The surface covered by the binder centred on a helix displaying a proline, a phenylalanine, two methionines and an alanine, with more polar loops beside it. It belonged to a glutaredoxin family protein from Actinomycetes, and the binder was a 68-residue minibinder with three helices. All structures and effects described here were predictions from a structural model, plausible but never verified by measurement.

Target sequence: MANDEIEFYWRPGCPFCMMLEAQLDATNLPVRKINIWETDGAADRVKAAADGNETVPTVFVGERSLVNPSMTELMDAVRAEAPQLLDN

Starting binder: SKDERAMRANVDRMSRAYMRDNLRAFKKFVADLENGDPNLALLSARQKRKFHRLFQKQVDYIEMRLAQ

In silico complex, binder last:
């Protein structure tokens, strides 16, 4: 499945979410931000990726899910799974 | 602030075991901010000061809750 953007799942009051968002905002990467409390099905998708937990931040890059990644882990996943997102 | 209230509300929903795990993670992260961890290089100095304050407040709140 083609994916033209990184999907960033977050919730209010999540300090790691706030920090990863700030770092993503400093890049030119295309990011879709999904508040799991406000989007139907979003919490369930996170649970499926995080072994049944609503662990945020959770990031999807192509078909790969990353639970609470460092910025380094996220960039490595972009390079491996969706390097076209780095073209700009 | 709204961020601080939301963060405290999230802690209030945690089990004590989860609070202890989170406390360790937050303390490590505060230390990484203070030591200039390269994973945080995209944050401006102003943002680093903001997150240092927010994470430290979270540490303080969890410690208070665990003392109860």
């Amino acid at each position: 499945m083609a994916n033209d953007e990184i999907e960033f799942y977050w919730r209010p009051g999540c300090p790691f979410c706030m920090m990863l968002e700030a770092q993503l905002d400093a890049t030119n990467l295309p990011v879709r931000k999904i508040n799991i409390w406000e989007t139907d099905g979003a919490a369930d998708r996170v649970k499926a990726a995080a072994d049944g937990n609503e662990t945020v931040p959770t990031v999807f890059v192509g078909e790969r899910s990353l639970v609470n990644p460092s910025m380094t882990e996220l960039m490595d996943a972009v390079r491996a799974e969706a390097p076209q997102l780095l073209d700009n | 602030s709204k961020d601080e209230r939301a963060m405290r509300a999230n802690v209030d929903r945690m089990s004590r075991a989860y609070m202890r795990d989170n406390l360790r993670a937050f303390k490590k992260f505060v230390a990484d901010l203070e030591n200039g961890d390269p994973n945080l290089a995209l944050l401006s100095a102003r943002q680093k000061r903001k997150f240092h304050r927010l994470f430290q407040k979270q540490v303080d709140y969890i410690e208070m809750r665990l003392a109860q």

Each variant was compared with the parent sequence, meaning the best binder up to that point. The first carried p.Gln47Gly + p.Phe51Leu in helix 3, where Gln47 had grazed target Ala22 and Phe51 had rested on target Met18, Met19 and Ala22. Introduced into the parent sequence, the pair produced no net change in predicted binding and was set aside. The binder adopted a different pose, with Leu51 against target Ala22 and Gln23 and Gly47 making no lasting contact.

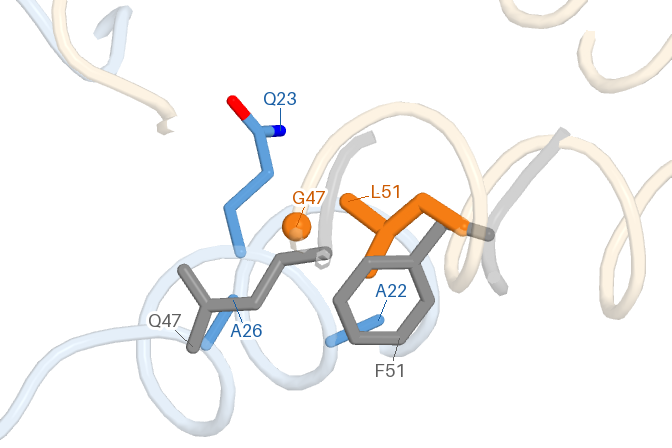
Swaps p.Gln47Gly + p.Phe51Leu near target Ala22, Gln23 and Ala26, with the old binder laid onto the new pose, old side chains gray, new ones orange and target residues blue. These views use one predicted model apiece and draw its polar contacts as dashes; the description keeps to bonds found in a majority of the models.

The swap p.Leu43Ser replaced a loop leucine that lay against target Ala22 and Gln23. The predicted call was unchanged binding, so the parent sequence stayed. Ser43 only brushed target Ala26, and the loop loosened near target Met71 and Thr72. New packing, of binder Asn10 on target Gly13 and binder Gln58 on target Pro15, may have compensated.

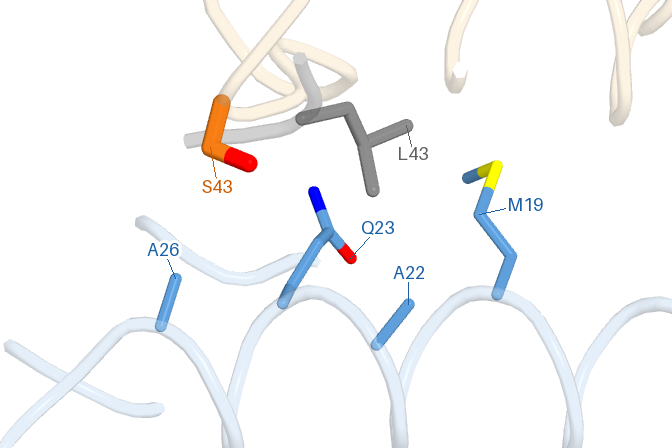
Swap p.Leu43Ser beside target Met19, Ala22, Gln23 and Ala26.

In helix 1, p.Arg13Thr shortened a side chain that just reached target Trp37. Introducing it left modelled binding intact, and it was not retained. Thr13 had no steady partner, which suggested that the arginine's glancing contact had contributed little.

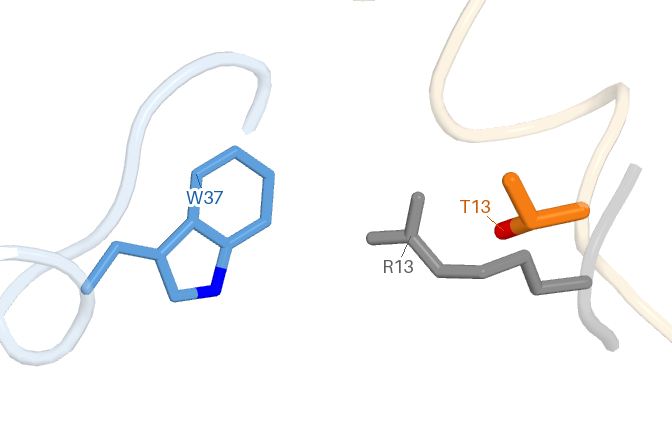
Swap p.Arg13Thr beside target Trp37.

The swap p.Phe55His altered a helix 3 ring seated on target Pro15, Phe16 and Met19. In the parent sequence it produced a large loss in predicted binding and was rejected. The binder could no longer be placed reliably. Histidine, smaller and more polar than phenylalanine, probably suited this greasy patch poorly.

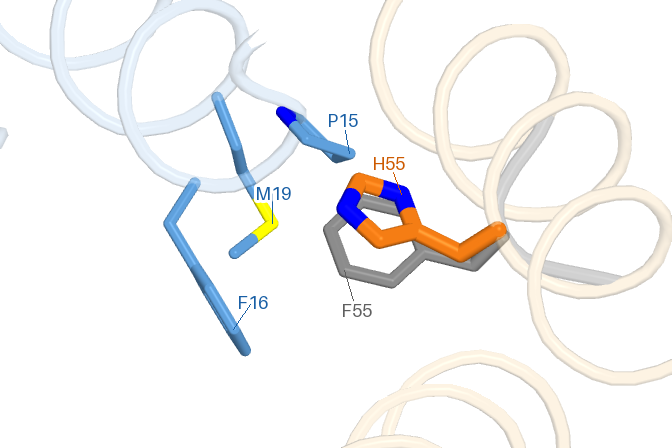
Swap p.Phe55His, laid onto the earlier pose, with target Pro15, Phe16 and Met19.

The variant p.Leu40His + p.Phe55Tyr changed the same ring along with a loop leucine that touched target Met19. The predicted call was greatly reduced binding, and neither swap was kept. Again no dependable pose emerged. Both swaps brought polar groups to hydrophobic contacts, a likely cost, although their shares could not be separated.

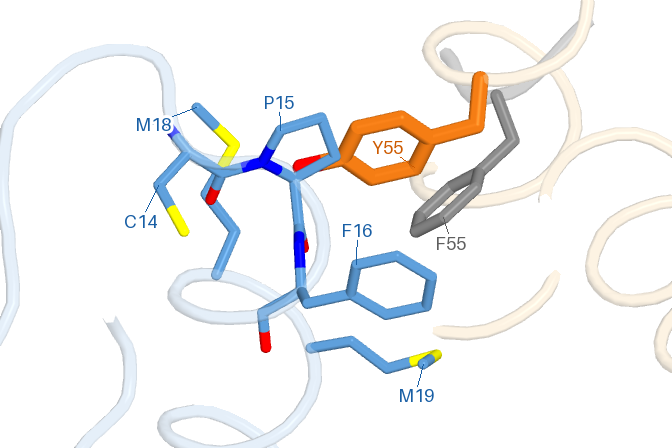
Swap p.Phe55Tyr, laid onto the earlier pose, with target Pro15, Phe16, Met18 and Met19.

In helix 2, p.Asp21Arg reversed the charge of a residue with no regular target contact. Introducing it raised predicted binding, and this variant became the parent sequence. Arg21 also lacked a steady partner, and binder Asn39 lost its hydrogen bond to the backbone of target Thr72, so the contacts did not explain the gain.

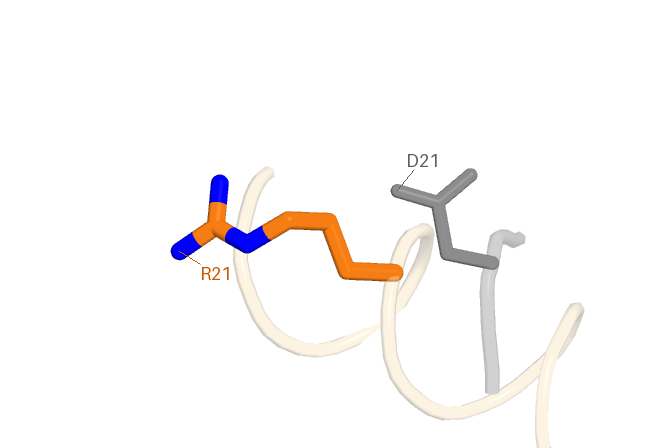
Swap p.Asp21Arg, with no target residue close enough to be drawn.

The swap p.Asn39Ser shortened a loop residue that leaned on target Ser70 and still hydrogen-bonded to target Thr72. Introduced into the parent sequence, it produced a loss in computed binding and was dropped. Ser39 merely skimmed target Gln23, probably being too short to keep the hydrogen bond.

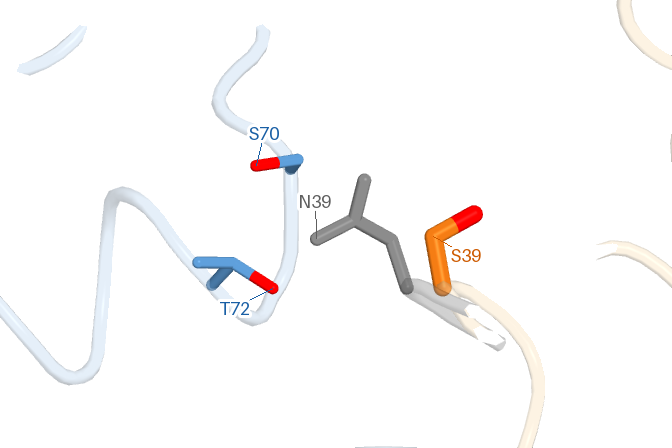
Swap p.Asn39Ser beside target Ser70 and Thr72.

Next came p.Asn10Val + p.Gln58Leu. In helix 1, Asn10 had hydrogen-bonded to the backbone of target Pro12 and Gly13, while in helix 3 Gln58 had rested on target Pro15. The prediction was far weaker binding, and the pair was discarded. No trustworthy pose remained. A valine side chain cannot form hydrogen bonds, which offered one explanation, but the leucine could also have contributed.

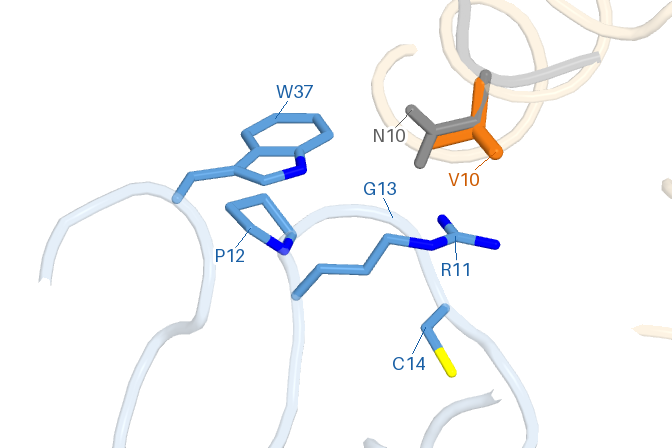
Swap p.Asn10Val, laid onto the earlier pose, with target Arg11, Pro12, Gly13 and Trp37.

The single swap p.Asn10Trp put a bulky ring in place of that backbone-binding asparagine. Introducing it lowered predicted binding, so Asn10 stayed. Trp10 lay against target Arg11 and Pro15 without the hydrogen bonds, and binder Phe55 lost contact with target Phe16. Bulk apparently made a poor substitute for a compact polar fit.

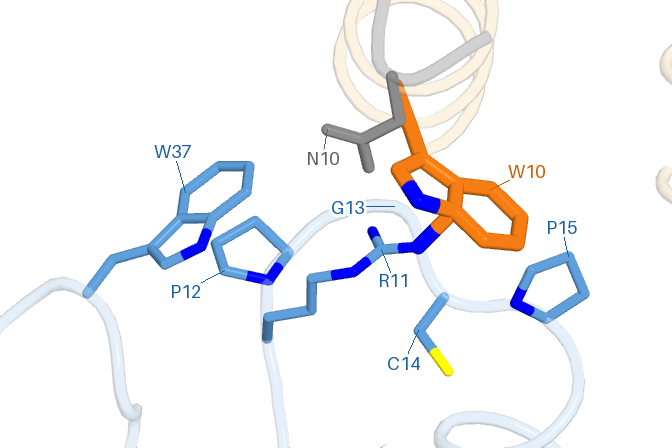
Swap p.Asn10Trp beside target Arg11, Pro12, Gly13 and Pro15.

In helix 2, p.Phe26Ser removed a ring that pressed on target Pro15 and Phe16. Placed in the parent sequence, it produced a large gain in predicted binding and was carried forward. Ser26 only grazed target Phe16, while binder Leu54 gained contact with target Pro15. Binder Asp3 and Met7 let go of target Met18, and Met7 also left target Gly13. The ring may have crowded the patch, so that its removal let helix 3 settle more comfortably.

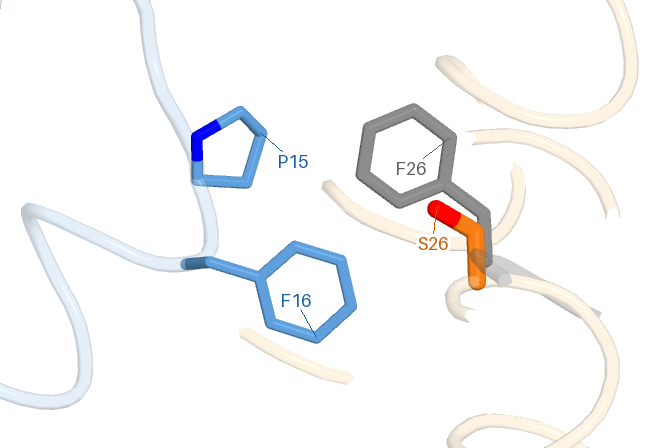
Swap p.Phe26Ser beside target Pro15 and Phe16.

The swap p.Arg21Tyr replaced the helix 2 arginine, which by then hydrogen-bonded to target Asn53. The predicted call was reduced binding, and the arginine was kept. Tyr21 instead met target Thr55 and hydrogen-bonded to target Asn68. Since arginine outranked both aspartate and tyrosine, a long, positive side chain may have suited the target loop containing Asn53 and Glu54.

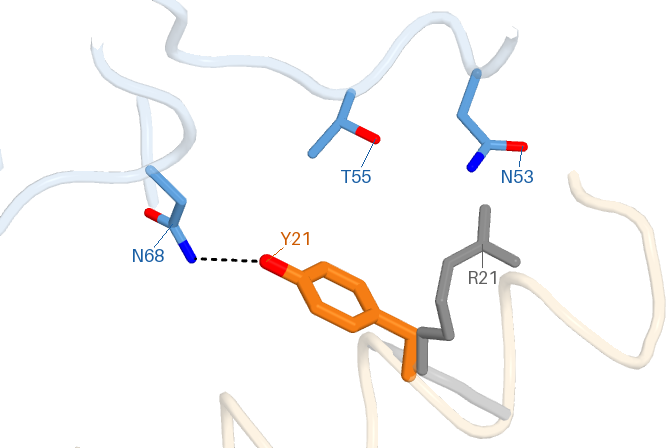
Swap p.Arg21Tyr beside target Asn53, Thr55 and Asn68.

With p.Asn10Asp, a negative charge entered helix 1 where asparagine had hydrogen-bonded to target Arg11 and touched target Gly13. Introducing it left expected binding about the same, and the parent sequence stood. Asp10 kept both partners and formed a salt bridge with the arginine. A small polar residue seemed sufficient here, with the charge pairing perhaps offset by the cost of shedding water.

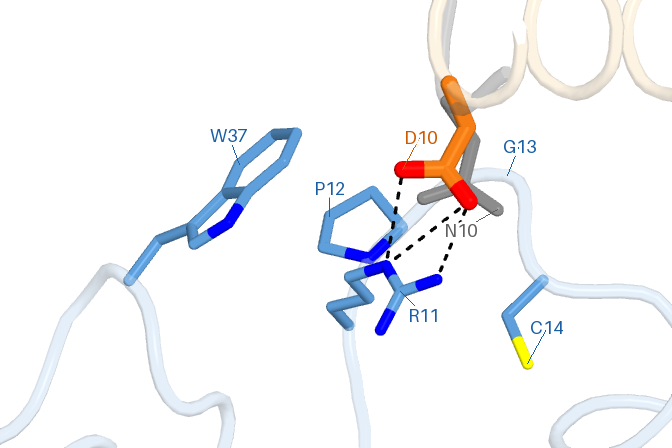
Swap p.Asn10Asp beside target Arg11, Pro12, Gly13 and Trp37.

The variant p.Phe29Ala + p.Asn39Ser trimmed a helix 2 ring lying on target Met19 and the loop residue bonded to target Thr72. Introduced into the parent sequence, the pair produced a gain in modelled binding, and both were carried forward. Ala29 met target Phe16, binder Leu33 and Leu40 closed onto target Met19, and Ser39 made only faint contacts. The serine's earlier loss hinted that relief of crowding at position 29 was responsible, but the parent sequence had changed and the alanine was never tried alone.

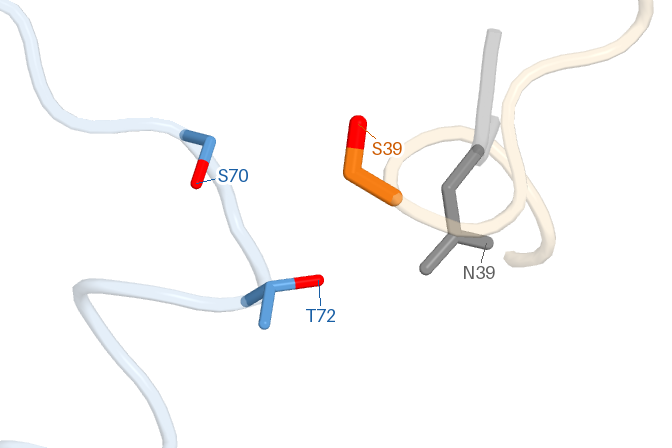
Swap p.Asn39Ser beside target Ser70 and Thr72.

The swap p.Phe51Leu then returned alone, at the helix 3 ring spanning target Met18, Met19 and Ala22. The computed call was weaker binding, so Phe51 remained. Leu51 held both methionines but missed the alanine, and binder Leu33 and Leu40 lost target Met19, although binder Leu54 reached target Met18. The broader ring probably mattered in this arrangement, whereas the earlier neutral result had involved a second swap and a different pose.

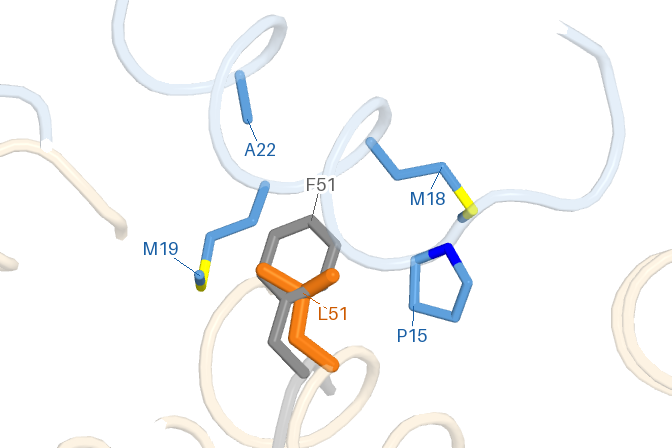
Swap p.Phe51Leu beside target Pro15, Met18, Met19 and Ala22.

In helix 2, p.Tyr18Phe took the hydroxyl from a ring in light contact with target Arg11, Glu54, Thr55 and Val56. Introducing it left predicted binding intact, and it was not adopted. Phe18 settled on target Thr55, while binder Ala29 lost target Phe16 and binder Asp3 gained target Met18. The hydroxyl appeared dispensable.

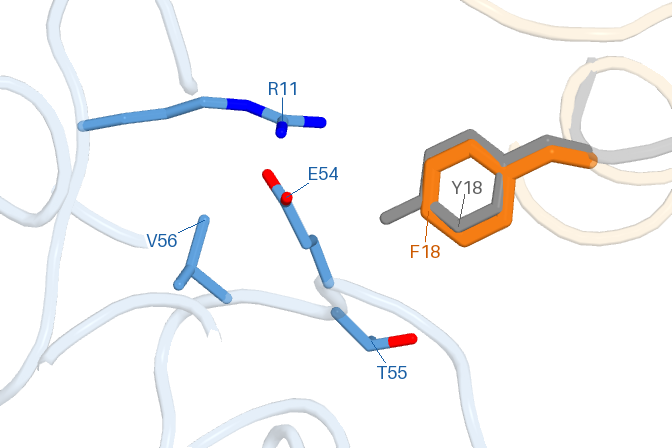
Swap p.Tyr18Phe beside target Arg11, Glu54, Thr55 and Val56.

The variant p.Asn22Phe + p.Ala25Gly changed two helix 2 residues facing target Phe16, which Asn22 had brushed and Ala25 had sat against. Together they produced a loss in predicted binding and were left out. Phe22 engaged the target ring, but Gly25 hardly reached it and binder Ala29 lost it. Renewed crowding or a helix loosened by glycine could each have been the cause.

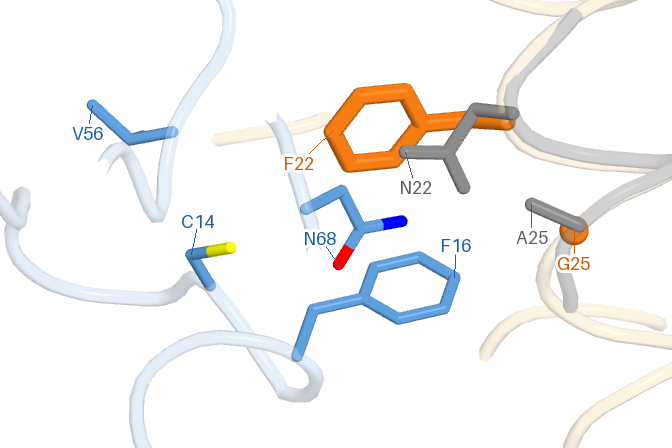
Swaps p.Asn22Phe + p.Ala25Gly beside target Cys14, Phe16, Val56 and Asn68.

The best design overall carried p.Asp21Arg + p.Phe26Ser + p.Phe29Ala + p.Asn39Ser. Its predicted binding ranked far above that of the start, and its interface was modelled with confidence.

Final binder: SKDERAMRANVDRMSRAYMRRNLRASKKAVADLENGDPSLALLSARQKRKFHRLFQKQVDYIEMRLAQ

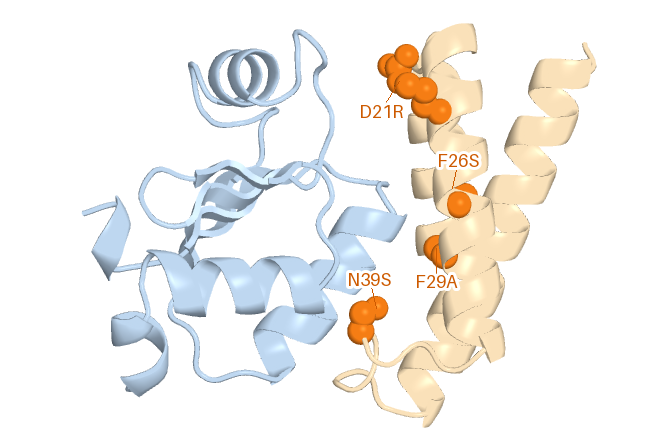
The whole final complex, with the target pale blue, the binder pale orange and side chains that differ from the start as orange spheres.

The predictions favored a binder that covered the target's hydrophobic helix with two phenylalanines: Phe55 on target Pro15, Phe16 and Met19, and Phe51 on target Met18, Met19 and Ala22. Around them, binder Leu33, Leu40 and Leu43 enclosed target Met19, while binder Met7, Leu54 and Gln58 met target Pro15. Opposite target Phe16, they favored small residues at binder positions 25, 26 and 29, with the clearest evidence at 26. At the polar rim, they favored asparagine or aspartate at binder position 10, beside target Arg11 and Gly13, and arginine at binder position 21. They argued against a polar ring at binder position 55, a smaller side chain at 51 in the final pose, a bulky hydrophobic residue at 10, shortening Asn39 on its own, and large helix 2 rings against target Phe16.